Scientist: The target is Cyclic-phosphate processing Receiver domain-containing protein: MNYKLFLDDERHPAEDGWVVARSSKEAIEIVTQRGMPQELALDHDLGFKVWGISGFGQSTEYDTSRTFVRWLIDELDAGRLKLPADFKYSVHSQNPVGSRWLLLTMADIVFQFQPV

The starting nanobody, numbered sequentially along its chain, is: EVQLVESGGGLVQPGGSLRLSCAASGVTSNNNPMGWFRQAPGKGREFVATHIRIGDDSRTNYADSVKGRFTISRDNAGNSVYLQMNSLRAEDTAVYYCLFFQLRGDRYTLNPSYWGQGTQVTVSS

A model of the two together, with the target as the first chain:
Amino acid sequence: MNYKLFLDDERHPAEDGWVVARSSKEAIEIVTQRGMPQELALDHDLGFKVWGISGFGQSTEYDTSRTFVRWLIDELDAGRLKLPADFKYSVHSQNPVGSRWLLLTMADIVFQFQPV
Amino acid sequence: EVQLVESGGGLVQPGGSLRLSCAASGVTSNNNPMGWFRQAPGKGREFVATHIRIGDDSRTNYADSVKGRFTISRDNAGNSVYLQMNSLRAEDTAVYYCLFFQLRGDRYTLNPSYWGQGTQVTVSS
């Protein structure tokens, strides 16, 4: 199933037709259910997340798309996901260190796991 | 048009060394990811190594089967990539393909990859 995934805790995509994820956990859930998107747009910093509301209090943890990207690598290595033909990605982070990490890591993924 | 030219393949005995080269032409940017795949007879293409440069940052990566024996490097003055292959084994016998991705724009949208025609590496007694 062809879809485009936009991962950003605040911003909206400029164009129609994107599925929006607001956290690394949400992005993982979407890709687990729908498979790899045809196009992936990434922010790096996803803000502090509150979890454990149904547990014994709340904790906050800083969320980044690195969690999602590392999960992608594990799934691709295991063969549980495959990149679609002509897969595209972009990075729209204002964090220069995070942006470069995403660019380098996603380029490595595309190079290593592209369909042959 | 982008063209990739691989060279440096040949016949070598086990334990020997070879150095592969790949020169990219028709390219206007030095930031493109480059690297190597290989294909042994009757098998699919297998990742070997990458050299990724974006701005001043760079990263290399290797398949587990070649770590410690193969070293990828890149010419800072041009779009050439090299693969130094040491301690060669019979299972390294394959056609080695250079691969190149062209990055575009501030958002780094990758275009389709470009492949060379391959260079044969044969490791045999």

Colleague: Every structure and outcome here is a model's prediction, not an experimental measurement.

Scientist: What do the binder mutations G35F, I52M and Y108A do in the first round?

Colleague: The model makes that variant less likely to bind. Originally, binder Gly35 grazes target Phe111, Ile52 rests against target Leu104, Ala107 and Asp108, and Tyr108 meets target Leu103. The variant cannot be placed reliably, so its contacts offer no explanation. The starting design remains the parent.

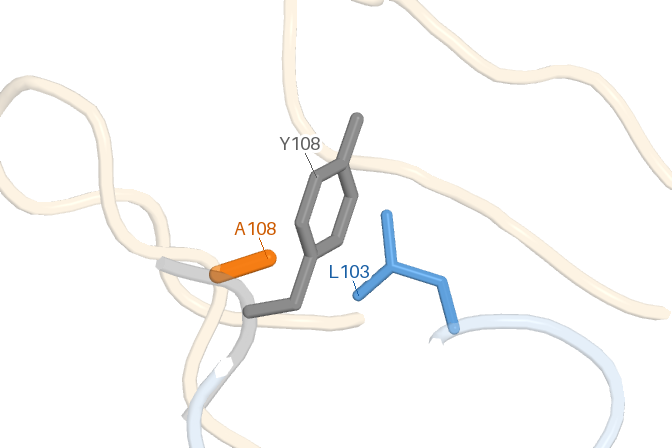
Y108A beside target Leu103, with the old side chain gray, the new one orange and target residues blue. These views use one predicted model apiece and draw its polar contacts as dashes; the text follows the consensus of the predictions, so the two can differ.

Scientist: What about F101N, in CDR3?

Colleague: Binding becomes far more likely, by the model. Phenylalanine lies against target Val110, Phe111 and Gln114, whereas asparagine hydrogen-bonds to Gln114. Binder Asn111 also gains a hydrogen bond to target Asp86, although CDR2 loses some contact. A smaller, polar residue may fit better where the target helix ends. This becomes the parent.

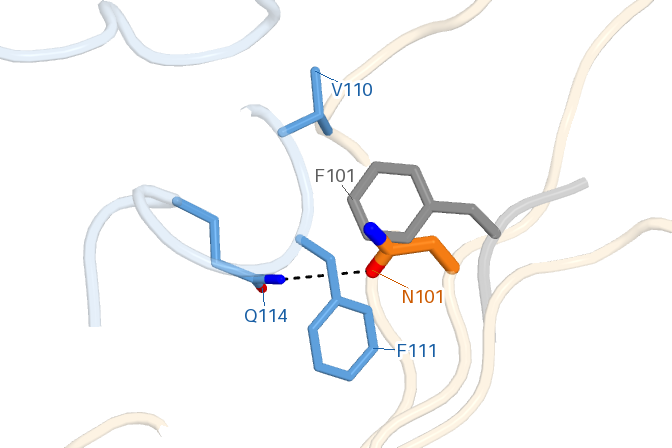
F101N with target Val110, Phe111 and Gln114.

Scientist: And L99I, nearby in CDR3?

Colleague: The predicted chance of binding is about the same. Either isomer touches target Phe111. Binder Phe37 gains contact with target Gln114 while Asn101 loses its hydrogen bond there, suggesting that this bond alone doesn't explain the previous gain. Leu99 stays.

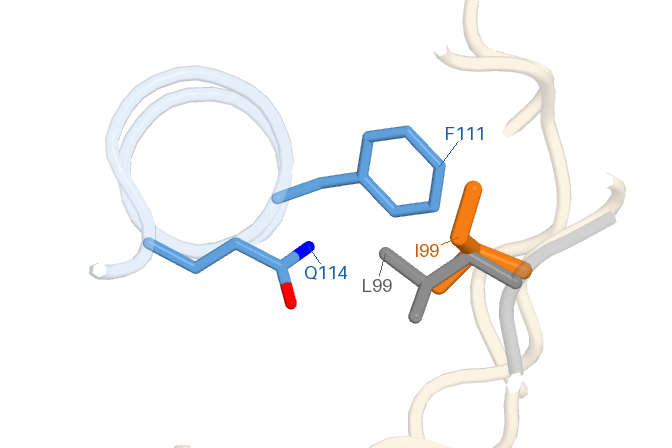
L99I with target Phe111 and Gln114.

Scientist: How does Y108I fare, further along that loop?

Colleague: It is about as likely to bind as the parent, by the model. Isoleucine gives up target Leu103 but still touches target Tyr89 and keeps their backbone-to-backbone hydrogen bond, which needs no aromatic ring. The parent retains Tyr108.

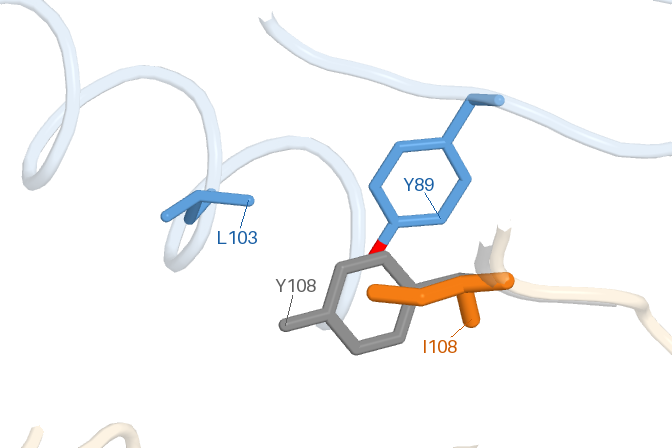
Y108I with target Tyr89 and Leu103.

Scientist: Suppose G35A, R107S and Y108W come together?

Colleague: The model rates that far less likely to bind, so it is dropped. Binder Ala35 presses on target Phe111, while framework Phe37 and Phe47 lose that ring. Uncharged Ser107 cannot keep arginine's salt bridge to target Glu39. Trp108 still touches target Tyr89 and Leu103 but loses the backbone bond to Tyr89. Any of these could contribute.

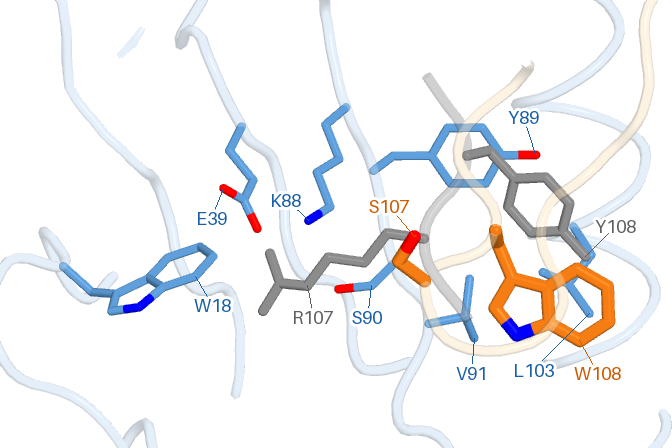
Y108W and R107S with target residues including Glu39, Tyr89, Ser90 and Leu103.

Scientist: What happens with P33A, in CDR1?

Colleague: That design is more likely to bind, according to the model. Proline only brushes target Phe111, but alanine settles against it, and the binder's Leu103 gains contact with target Ala107. Removing proline's backbone constraint may let the loop sit more snugly. Ala33 joins Asn101 in the parent.

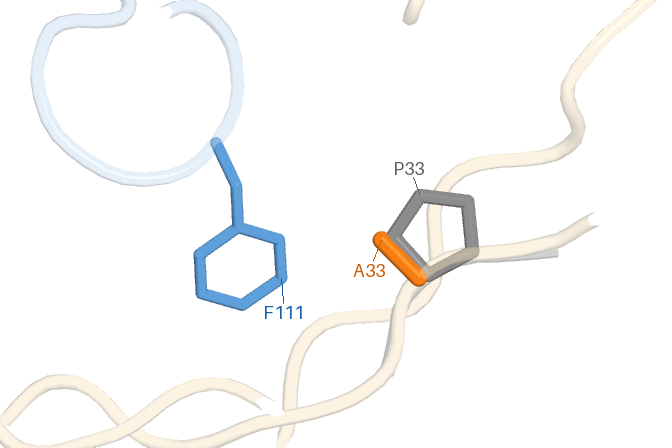
P33A with target Phe111.

Scientist: And M34L, I52M and I54F together?

Colleague: Binding is predicted to be less likely, and the parent stands. Binder position 34 hardly reaches target Phe111 either way. In CDR2, Met52 loses target Leu104 and Phe54 loses target Arg100. Target Asp108 exchanges a hydrogen bond with binder Asn61 for a salt bridge with Arg59. The branched isoleucines may fit this helix better, though no mutation is isolated.

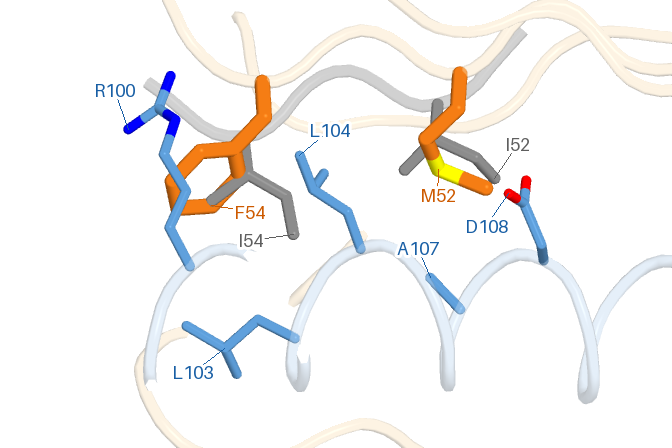
I54F and I52M with target Arg100, Leu103, Leu104, Ala107 and Asp108.

Scientist: What does L110F do in CDR3?

Colleague: It leaves the modelled likelihood of binding essentially unchanged. Leucine touches target Val110, and the larger ring also reaches target Phe87, Gln114 and Pro115. That wider contact brings no evident benefit, so Leu110 stays in this round.

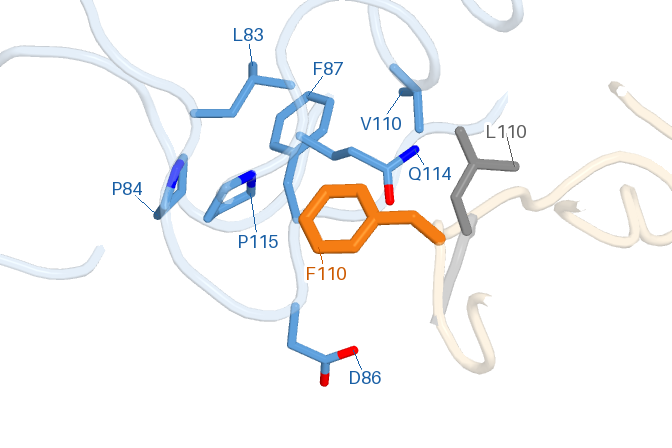
L110F with target residues including Phe87, Val110, Gln114 and Pro115.

Scientist: How about G35Y, I52K and I54L?

Colleague: That combination is far less likely to bind, by the model, and is discarded. It has no dependable pose, so I can only reason from the parent. Tyrosine may crowd target Phe111, while lysine brings a charge to where binder Ile52 meets the target's nonpolar Leu104 and Ala107. Leu54 could also alter the fit around target Leu103.

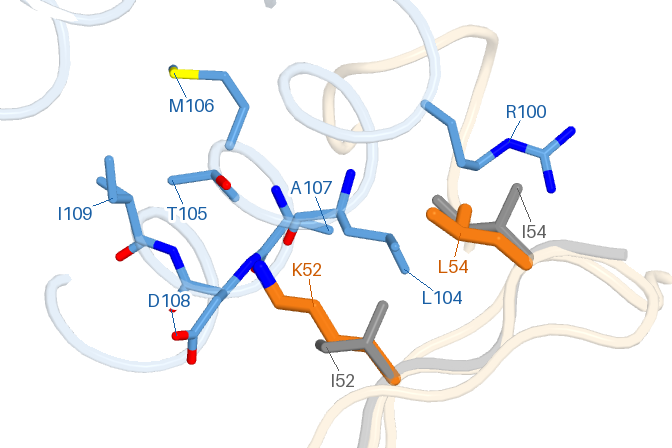
I52K and I54L laid onto the parent's pose, with target residues including Arg100, Leu104, Ala107 and Asp108.

Scientist: Back in CDR1, what comes of A33L?

Colleague: The model finds binding far less likely. Leucine keeps target Phe111 and reaches Ala107, but binder Leu103 loses that same alanine, and framework Arg45 loses target Val116. With alanine ahead of both proline and leucine, I infer that space here is tight. Ala33 is kept.

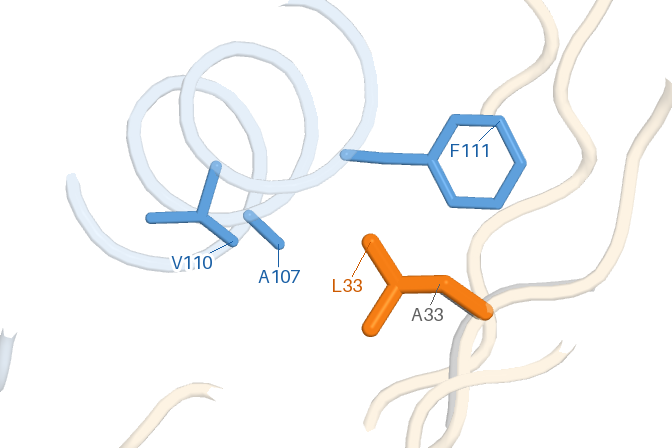
A33L with target Ala107, Val110 and Phe111.

Scientist: What if L110F comes with N111Y and P112R?

Colleague: Together they make the design more likely to bind, by the model, and it becomes the parent. Binder Phe110 keeps target Val110 and now lies against target Tyr89, with a backbone hydrogen bond to it, while binder Tyr108 loses its own bond there. Tyr111 gives up asparagine's hydrogen bond to target Asp86, and neither it nor Arg112 contacts the target steadily. Since L110F alone makes little difference, one or both neighbours probably matter, perhaps by reshaping CDR3.

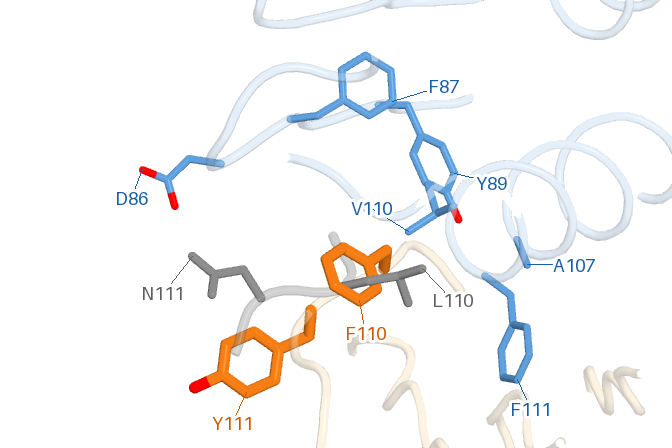
L110F and N111Y with target residues including Asp86, Tyr89 and Val110.

Scientist: And R104I, in the same loop?

Colleague: Binding is about equally likely in the prediction. Neither side chain has a lasting contact with the target, which may explain the tolerance despite some rearranged contacts elsewhere. The parent keeps Arg104.

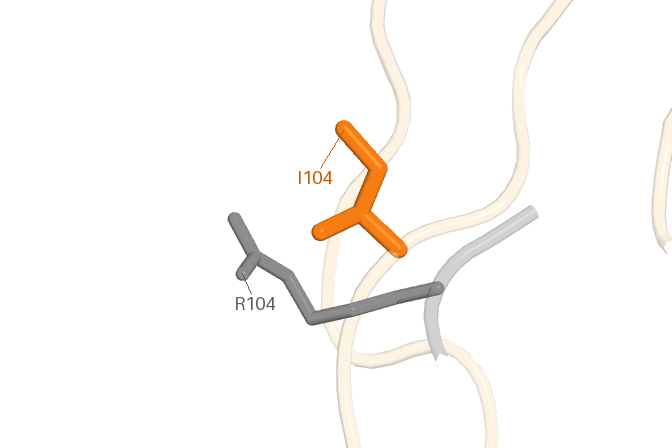
R104I, with no target residue close enough to draw.

Scientist: What about Q102G, R104I and T109P as a set?

Colleague: The model sees no real change in the chance of binding, although the pose moves. Binder positions 102 and 104 still lack steady contacts. Thr109 rests on target Tyr89, whereas proline only skims Ser90. Binder Arg59 gains a salt bridge to target Asp108, while Phe37 and Phe47 lose target Gln112. Gains and losses may cancel, and the parent stays.

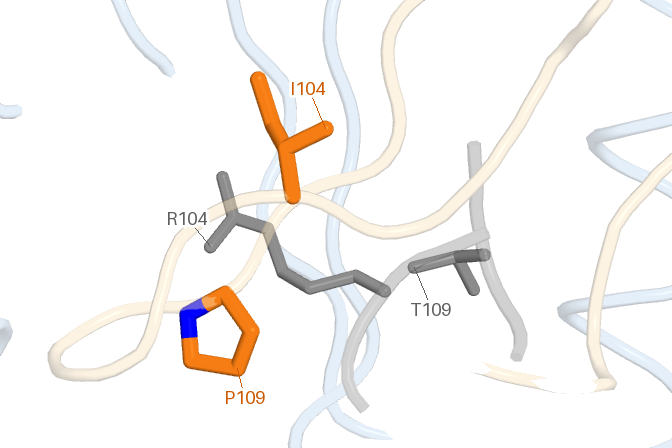
T109P and R104I, with the old binder laid onto the new pose and no target residue close enough to draw.

Scientist: How does D57Y do in CDR2?

Colleague: It comes out about as likely to bind, by the model. Aspartate's salt bridge to target Arg100 gives way to a hydrogen bond from tyrosine, which also lies against that arginine. A negative charge therefore seems optional, but Asp57 is retained.

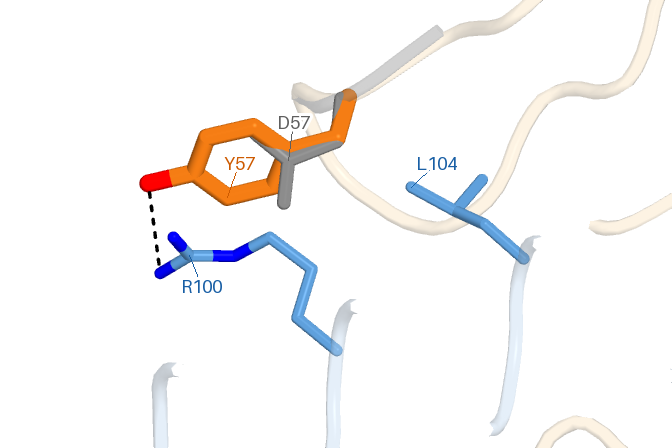
D57Y with target Arg100 and Leu104.

Scientist: And I54V, D56T and G105N?

Colleague: The prediction makes that variant less likely to bind, so it is set aside. Binder Val54 keeps isoleucine's contacts with target Arg100, Leu103 and Leu104. Thr56 just grazes Arg100, and position 105 still has no steady partner. Binder Tyr108 loses target Leu103, but Y108I loses that contact without harm, so the contacts don't clearly explain this result.

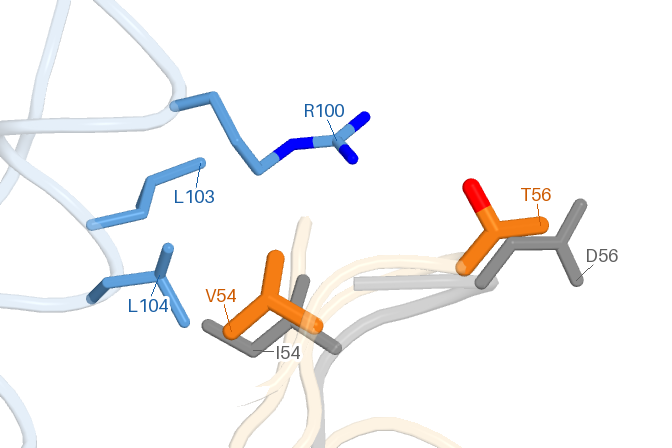
I54V and D56T with target Arg100, Leu103 and Leu104.

Scientist: Which design is best overall?

Colleague: The one carrying P33A, F101N, L110F, N111Y and P112R, which the model finds far more likely to bind than the start: EVQLVESGGGLVQPGGSLRLSCAASGVTSNNNAMGWFRQAPGKGREFVATHIRIGDDSRTNYADSVKGRFTISRDNAGNSVYLQMNSLRAEDTAVYYCLFNQLRGDRYTFYRSYWGQGTQVTVSS

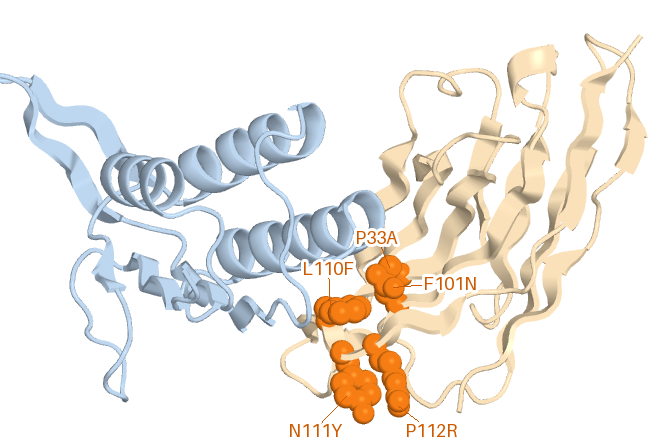
The final complex, with the target pale blue, the binder pale orange and side chains that differ from the start as orange spheres.

Scientist: So what does this target want from a binder?

Colleague: The predictions favor a close, mostly nonpolar fit around target Phe111. The binder supplies it with small Ala33, aromatic Phe37 and Phe47, Thr50, leucine or isoleucine at 99, and asparagine rather than phenylalanine at 101.

Along the target helix from Arg100 to Asp108, they favor keeping binder Ile52 and Ile54, bordered by polar partners: aspartate or tyrosine at 57 for target Arg100, Arg59 for target Thr105, and Asn61 for target Asp108 and Gln112. At target Tyr89 and Val110, they favor binder Phe110 and its backbone hydrogen bond, accompanied by Tyr111 and Arg112.

They disfavor leucine at binder position 33. Enlarging Gly35 or replacing the CDR2 isoleucines also looks risky, though that evidence comes only from combined mutations.